# Reading an Interface One Mutation at a Time: A Nanobody Against a DUF5818 Domain

The target is a DUF5818 domain-containing protein from Sphingomonas, and the sequence shown may be one domain of it. The site poses a mixed chemical problem: greasy side chains, an exposed aromatic ring, acidic groups and bare glycine backbone lie close together, so no single kind of side chain can satisfy it all.

The binder is a nanobody. Each variant is built from the best design so far, the incumbent, and replaces it only if predicted to bind better. Structures and outcomes alike are computed; nothing here is a laboratory measurement.

Target sequence: MLMIGAWIDETGTLIRNGDSFAFRRDLGGRYALELRCTPAGLVEQRVRLIGTLVGDNLVNADGVTPA

Starting nanobody: EVQLAESGGGLVEPGGSLRLSCAASGRTISNNPMGWGRQAPGKQRELVATILPDGRAYYVDSVKGRFTISRDNAKNTVYLQMNSLKPEDTAVYYCNAREVEGFIPLGTSWGQGTQVTVSS

A model of the two together, with the target as the first chain:
Amino acid sequence: MLMIGAWIDETGTLIRNGDSFAFRRDLGGRYALELRCTPAGLVEQRVRLIGTLVGDNLVNADGVTPA
Amino acid sequence: EVQLAESGGGLVEPGGSLRLSCAASGRTISNNPMGWGRQAPGKQRELVATILPDGRAYYVDSVKGRFTISRDNAKNTVYLQMNSLKPEDTAVYYCNAREVEGFIPLGTSWGQGTQVTVSS
Repeated sequence: MLMIGAWIDETGTLIRNGDSFAFRRDLGGRYALELRCTPAGLVEQRVRLIGTLVGDNLVNADGVTPA
Repeated sequence: EVQLAESGGGLVEPGGSLRLSCAASGRTISNNPMGWGRQAPGKQRELVATILPDGRAYYVDSVKGRFTISRDNAKNTVYLQMNSLKPEDTAVYYCNAREVEGFIPLGTSWGQGTQVTVSS
């Protein structure tokens, strides 16, 4: 189990939900995301998410890149 | 690529304090998430503290209220202030950096560690 403050490095799918983003984990479940900018061309694509768990299933993303 | 050098470890009595420093070189760390982990003999490395570029800090439950992570971007350095130390805090403490370039992750770097020993 990951604790708040843990570093996240996972693959999954980047999903847009209105004005926000989520990450559907390959391992199951979702993270809500704090993104500083929208990665062009990656919505609904498989991505590698690097970030920090900052709340219950909430990740502050440092990077989102094609998987 | 960032290089991380920890210092400030030592032997201290229970209830004492130590301040660890992590000097970074090769890359400015002001935009990088930084953290501290620790590894006791025969155990897996565990997270201790994380600090984000925006200043938010996070701690594992076992150190909350006792440890404080901070950064000084002008010195390219991260600190861990450890108060009310317990024998259970005995470990090698490692600094870490999440390396990114823009929005592209480059990996995680760890230092070589500094020993902290808490014993009466």

Residues are numbered sequentially along each chain, not by an antibody scheme. On the target, strands supply W7, the acids E34 and D62, the greasy I50, L53 and V54, and the glycines G5, G51 and G63. Loops add M3, I4, R36 and C37. The starting nanobody has no reliably modelled placement on this surface, so its own contacts are unknown.

## 1. G to D at position 35, with F to V at position 103

The variant with G to D at position 35 and F to V at position 103 is, by prediction, the weaker binder. The incumbent stays. Position 35 is in CDR1 and position 103 in CDR3. Neither the old nor the new residues have a dependable modelled contact, so the structures don't explain the result. The mutations also arrive together, so the loss can't be assigned to either.

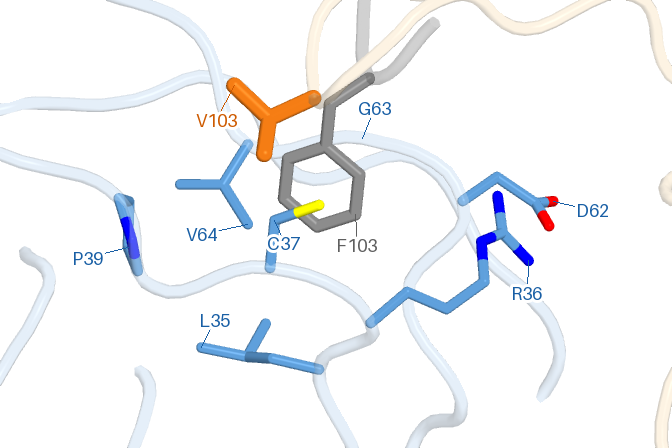
F to V at position 103, with the old side chain gray, the new one orange, and target residues L35, R36, C37, P39, D62, G63 and V64 blue. The close-ups each come from a single predicted structure, whose polar contacts are dashed; some don't hold up in repeat predictions, and the text doesn't count them.

## 2. Y to F at position 58, with N to M at position 96

The variant with Y to F at position 58 and N to M at position 96 is a keeper: it is predicted to bind the target better, and it becomes the incumbent. In the new model, F58 in CDR2 rests against the target's I4, G5 and V54, while M96 in CDR3 lies against W7. Phenylalanine lacks tyrosine's polar hydroxyl, which may suit the greasy I4 and V54. The pair was tried together, so the gain belongs to both for now.

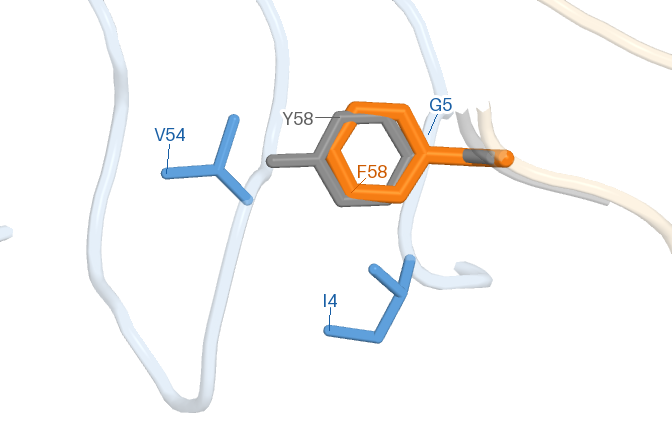
Y to F at position 58, beside target residues I4, G5 and V54.

## 3. T to Y at position 50

For binding to the target, T to Y at position 50 is predicted to be strongly detrimental, and the incumbent stays. In the incumbent, T50 in CDR2 touches the target's W7, and its side chain hydrogen-bonds to the backbone of G5. With Y50, the model no longer gives a trustworthy placement. Tyrosine is much larger than threonine, and a likely reason is that this spot lacks room for it.

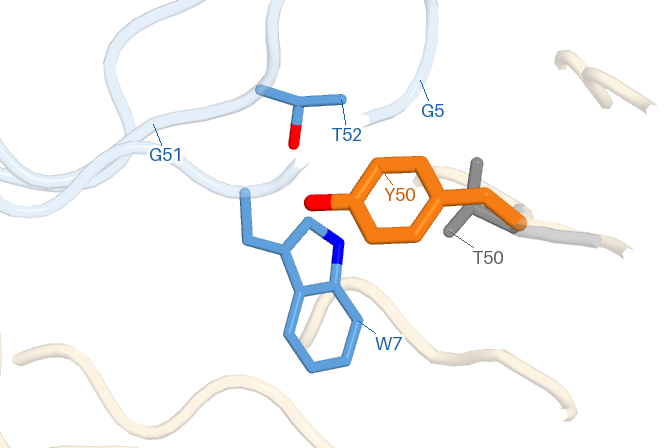
T to Y at position 50, laid onto the earlier design's pose, near target residues G5, W7, G51 and T52.

## 4. F to Y at position 103

F to Y at position 103 and predicted binding to the target. Direction: none. The variant comes out about level, so the incumbent stays. F103, in CDR3, lies against the target's A61, D62, G63 and V64 in the incumbent. Y103 has only a slight contact with T65. So much lost contact would suggest a weaker binder, and the contacts don't explain why the prediction holds level.

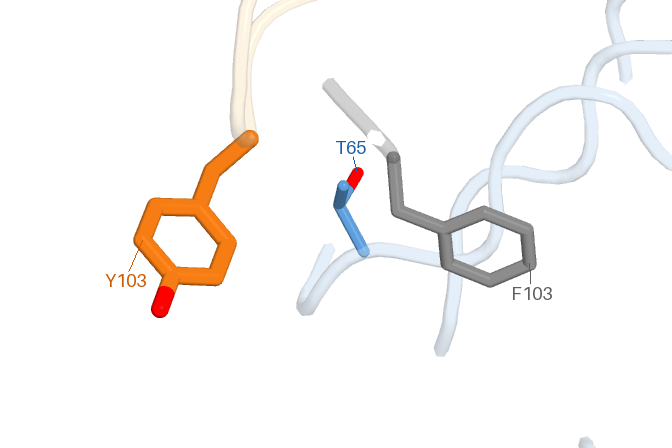
F to Y at position 103, with the old binder laid onto the new pose, near target residue T65.

## 5. R to D at position 56

What R to D at position 56 does to predicted binding, relative to the incumbent, is reduce it. The incumbent stays. R56, in CDR2, forms a salt bridge with the target's E34 and also rests against V54. D56 has no dependable contact in the model. Aspartate replaces a positive charge with a negative one, so the probable cause is that attraction to E34 gives way to repulsion.

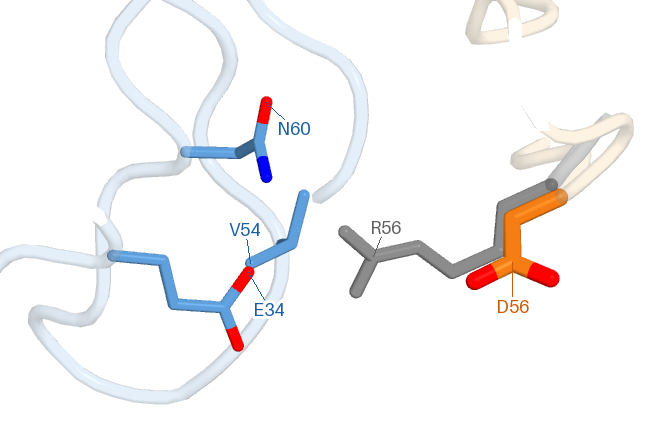
R to D at position 56, near target residues E34, V54 and N60.

## 6. R to Y at position 56

The variant with R to Y at position 56 is predicted to engage the target far less strongly than the incumbent does, so the incumbent stays. The mutation removes the same salt bridge to the target's E34 and the same contact with V54, and the model finds no reliable replacement. Tyrosine brings size and an aromatic ring but no positive charge, which is probably what E34 calls for.

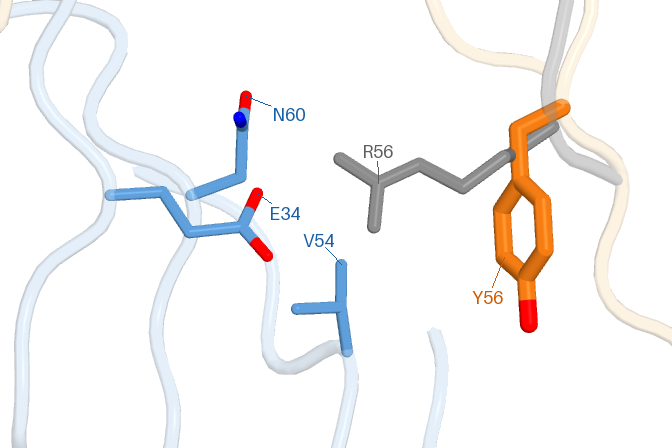
R to Y at position 56, laid onto the earlier design's pose, near target residues E34, V54 and N60.

## 7. L to R at position 52, with M to F at position 96

The variant with L to R at position 52 and M to F at position 96 is predicted to be by far the weaker binder. The incumbent stays. L52, in CDR2, sits against the target's T52 and N60, and M96, in CDR3, against W7. Neither new residue has a dependable contact. Arginine puts a charge where a greasy side chain had been, which may hurt, but the double change leaves the share of each mutation unknown.

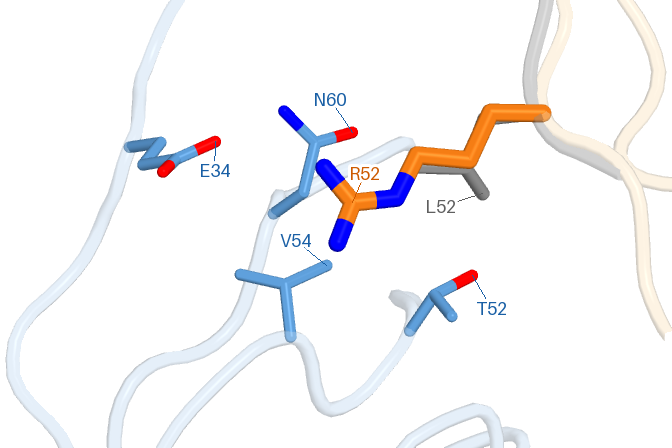
L to R at position 52, laid onto the earlier design's pose, near target residues E34, T52, V54 and N60.

## 8. F to K at position 58

The variant with F to K at position 58 is one to drop: it is predicted to bind the target far worse, and the incumbent stays. F58 covers the target's I4, G5 and V54, and the model gives K58 no reliable contact in exchange. Lysine carries a positive charge, a poor match for the greasy I4 and V54, and that mismatch plausibly accounts for the loss.

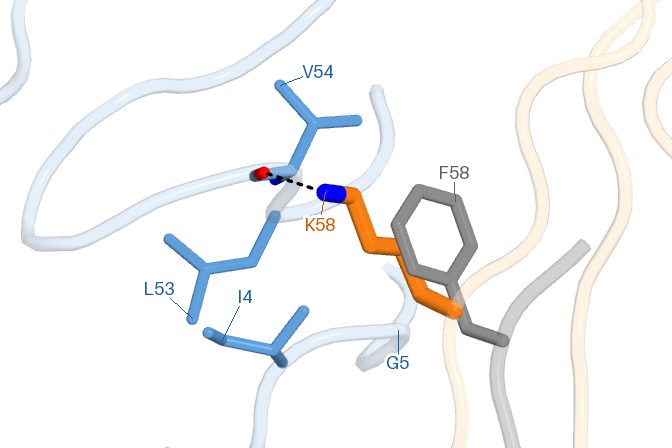
F to K at position 58, near target residues I4, G5, L53 and V54.

## 9. R to S at position 56

For binding to the target, R to S at position 56 is predicted to be detrimental, and the incumbent stays. Again the salt bridge with the target's E34 and the contact with V54 go, with nothing dependable in their place. Serine is small and uncharged, so unlike aspartate it should not repel E34. That it still loses suggests the missing positive charge matters in its own right.

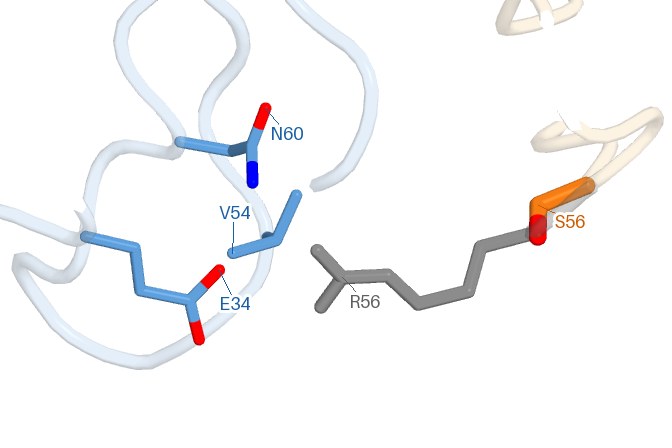
R to S at position 56, near target residues E34, V54 and N60.

## 10. N to F at position 32

N to F at position 32 and predicted binding to the target. Direction: upward. The variant becomes the incumbent. Position 32 is in CDR1, and neither N32 nor F32 keeps a lasting contact with the target. The differences appear in CDR3, where the side chain of R98 now hydrogen-bonds to the backbone of the target's G51, and P105 rests against G63. Any benefit from F32 is therefore probably indirect, and the contacts don't show how it arises.

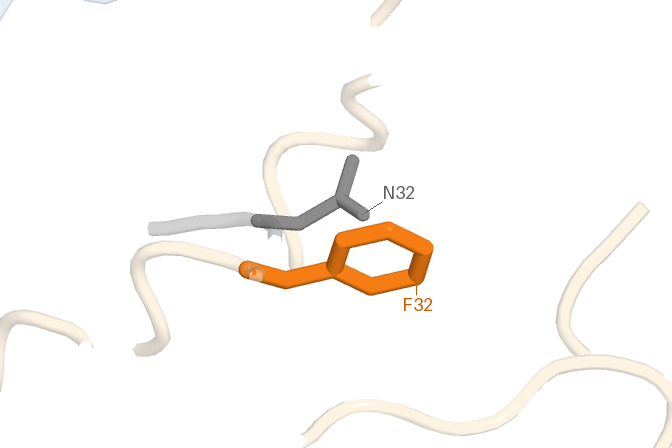
N to F at position 32, where no target residue is close enough to be drawn.

## 11. F to N at position 103

What F to N at position 103 does to predicted binding, relative to the incumbent, is reduce it. The incumbent stays. In this incumbent F103 lies against the target's R36 and C37. N103 makes only slight contact with D62, G63, V64 and T65. P105 also loses G63, although R98 gains a side-chain hydrogen bond to the backbone of I8. Asparagine is smaller and more polar than phenylalanine, so it probably covers this surface less well.

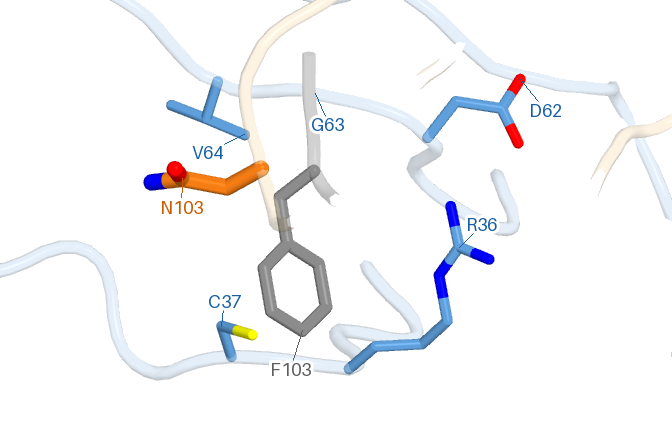
F to N at position 103, near target residues R36, C37, D62, G63 and V64.

## 12. R to F at position 56

The variant with R to F at position 56 is predicted to engage the target far less strongly than the incumbent does, so the incumbent stays. The salt bridge to the target's E34 and the contact with V54 have no dependable successor. Phenylalanine is greasy and might have been expected to suit V54, but it can't answer the charge on E34, the likeliest reason for the loss.

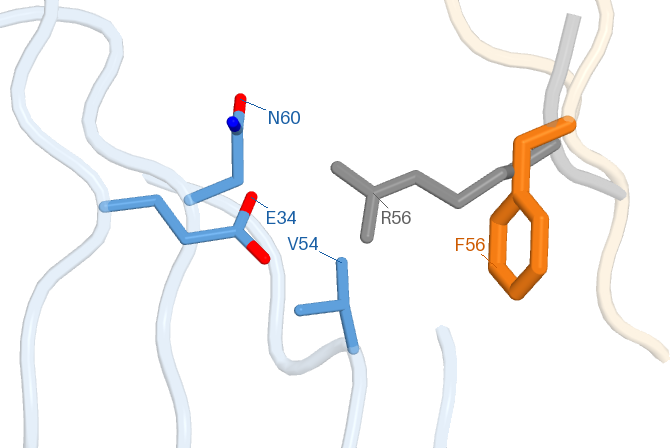
R to F at position 56, laid onto the earlier design's pose, near target residues E34, V54 and N60.

## 13. T to S at position 50, with F to Q at position 58

The variant with T to S at position 50 and F to Q at position 58 is predicted to be by far the weaker binder. The incumbent stays. T50 had a side-chain hydrogen bond to the backbone of the target's G5 and touched W7; F58 covered I4, G5 and V54. None of this reliably survives. Glutamine is polar where the target is greasy, a plausible source of trouble, though the pairing prevents a verdict on either mutation.

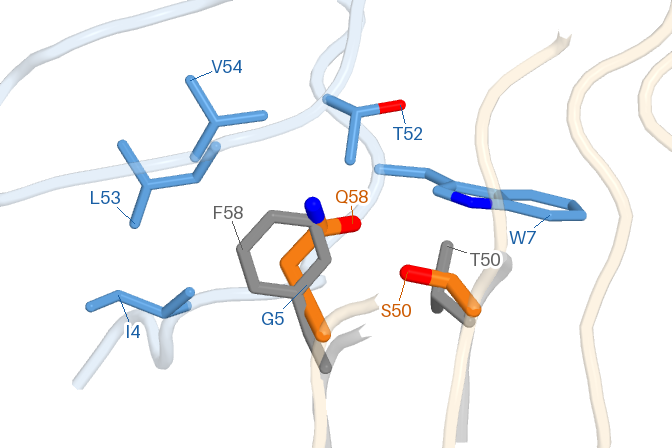
T to S at position 50 and F to Q at position 58, near target residues I4, G5, W7, T52, L53 and V54.

## 14. A to M at position 97, with G to L at position 102

The variant with A to M at position 97 and G to L at position 102 is one to drop: it is predicted to bind the target worse, and the incumbent stays. Both positions are in CDR3. Residue 97 touches the target's W7 only lightly before and after, while residue 102 loses a faint contact with D62. Nearby, F103 leaves R36, and P105 trades G63 for R48. Both new side chains are bulkier, which may disturb the loop, but their effects can't be separated.

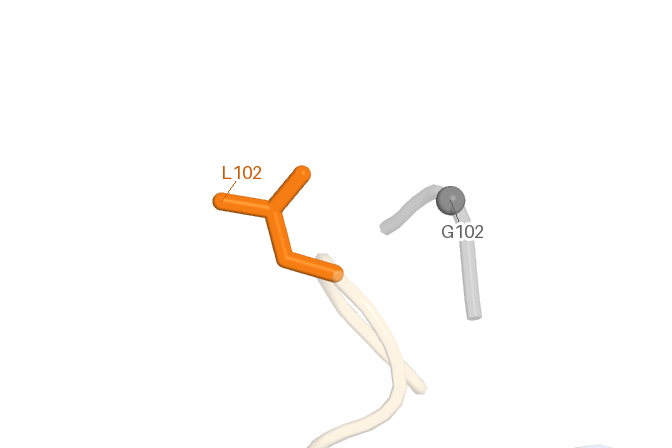
G to L at position 102, with the old binder laid onto the new pose and no target residue close enough to be drawn.

## 15. F to I at position 58

For binding to the target, F to I at position 58 is predicted to be strongly detrimental, and the incumbent stays. Yet I58 still touches the target's I4, G5 and V54, just as F58 did. The recorded losses are in CDR3, where F103 leaves R36 and P105 leaves G63. Isoleucine is greasy but smaller and not aromatic, so perhaps it fills the site less well. The contacts alone don't account for so large a drop.

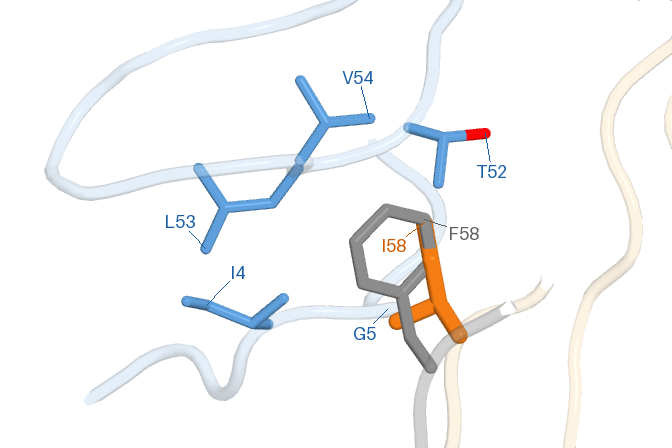
F to I at position 58, near target residues I4, G5, T52, L53 and V54.

## 16. F to Y at position 103

F to Y at position 103, now with F32 present, and predicted binding to the target. Direction: downward. The incumbent stays. Y103 reaches more of the target than F103 did, touching L35, R36, C37, D62 and G63, and its side chain hydrogen-bonds to the backbone of R36. Meanwhile V100 loses D62 and P105 loses G63. Those losses may outweigh the local gains, but the contacts don't settle it.

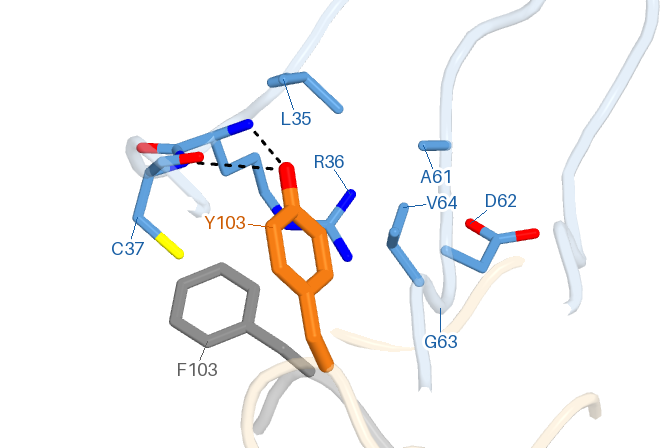
F to Y at position 103, near target residues L35, R36, C37, A61, D62, G63 and V64.

## 17. I to Y at position 104

What I to Y at position 104 does to predicted binding, relative to the incumbent, is reduce it. The incumbent stays. I104, in CDR3, has only a faint contact with the target's D62. Y104 finds a fuller one with T65, but P105 loses its place against G63. Tyrosine is the larger side chain, and accommodating it may cost its neighbor more than the new contact returns.

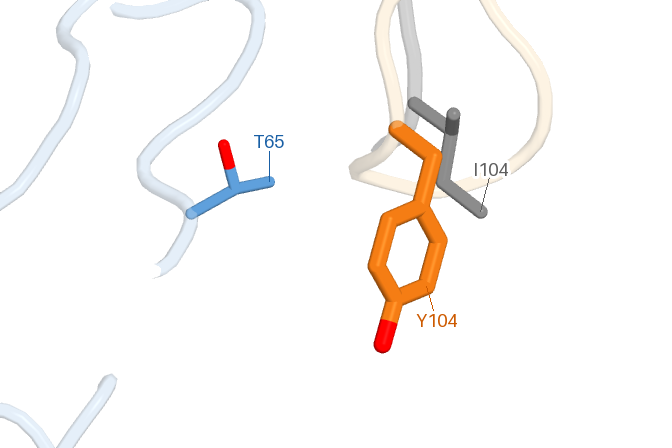
I to Y at position 104, near target residue T65.

## 18. M to N at position 96

The variant with M to N at position 96 is predicted to engage the target far more strongly than the incumbent does, and it becomes the incumbent. Residue 96 touches the target's W7 either way. Around it, L47 from the framework now rests against W7 and T50 hydrogen-bonds to it. There are costs: R98 leaves I50, and D54 comes near E34, a pairing of like charges. Asparagine is smaller than methionine, which may leave more room around W7. It is also the starting residue, so F58 probably deserves more of the earlier paired gain than M96 does.

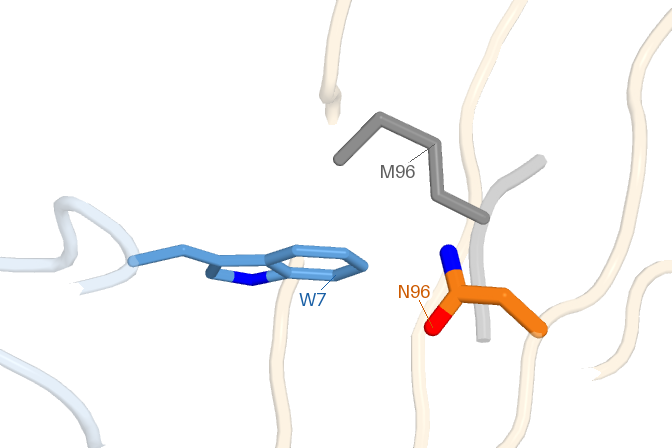
M to N at position 96, beside target residue W7.

## 19. T to I at position 108

The variant with T to I at position 108 is, by prediction, the weaker binder. The incumbent stays. Position 108 is in CDR3, and both residues touch the target's W7. Elsewhere, T50 loses its hydrogen bond to W7, P33 leaves D62 and F58 leaves T52, while P105 gains D62. Isoleucine lacks threonine's hydroxyl and is bulkier, so it may fit less well in this crowded area.

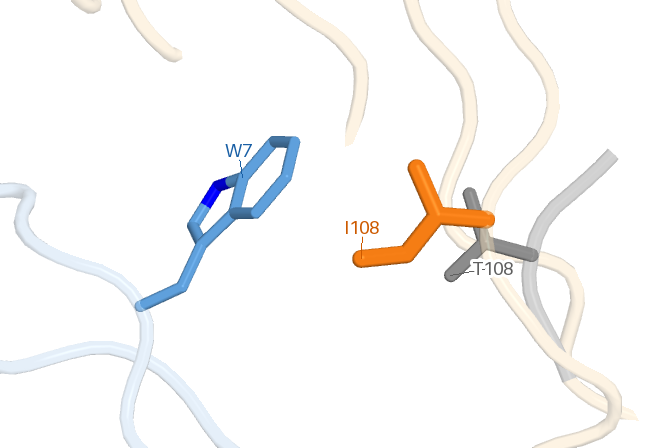
T to I at position 108, beside target residue W7.

## The best design and what this target wants

The best design overall is the one with N restored at position 96. It differs from the starting nanobody only by F at positions 32 and 58, and it is predicted to bind far more strongly.

Final nanobody: EVQLAESGGGLVEPGGSLRLSCAASGRTISNFPMGWGRQAPGKQRELVATILPDGRAFYVDSVKGRFTISRDNAKNTVYLQMNSLKPEDTAVYYCNAREVEGFIPLGTSWGQGTQVTVSS

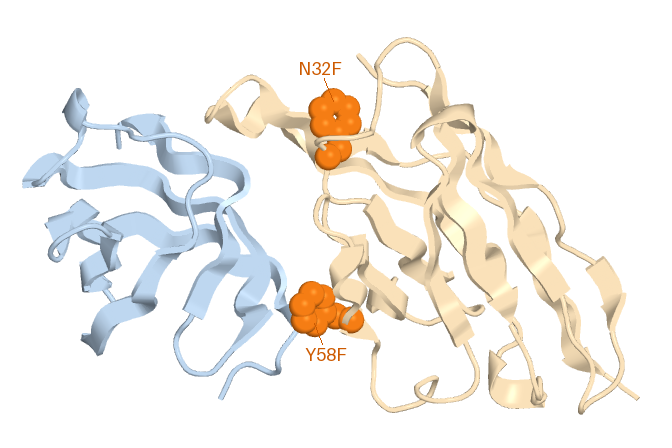
The whole final complex, with the target pale blue, the binder pale orange, and the side chains that differ from the start shown as orange spheres.

The predictions favor a binder that treats the site as several small chemical problems. Facing the target's I4, G5 and V54, position 58 wants phenylalanine: lysine and isoleucine both fall far behind, and glutamine does too, though only alongside a change at 50. Greasiness alone is evidently not enough.

Facing E34, position 56 wants arginine. Aspartate, serine, tyrosine and phenylalanine all lose, and what they share is the lack of a positive charge. R98 appears to do similar work in the final model, with a salt bridge to D62 and hydrogen bonds to T52 and the backbone of G51, but it was never varied.

Around W7, the predictions favor compact residues: threonine at 50 and 108, and asparagine rather than methionine at 96. Tyrosine at 50 is strongly disfavored. L47 and W110 complete this cluster, both untested.

Position 103 prefers phenylalanine to asparagine. Tyrosine there is level in one background and worse in another, and valine lost only in a pair. Isoleucine is favored over tyrosine at 104. Phenylalanine at 32 helps without a lasting contact, a reminder that useful positions need not touch the target.

What to avoid, then, is losing the positive charge opposite E34, putting charge against the greasy patch, and crowding W7. Leucine at 52 looks worth keeping, and bulk at 97 and 102 looks risky, but those hints come only from paired mutations.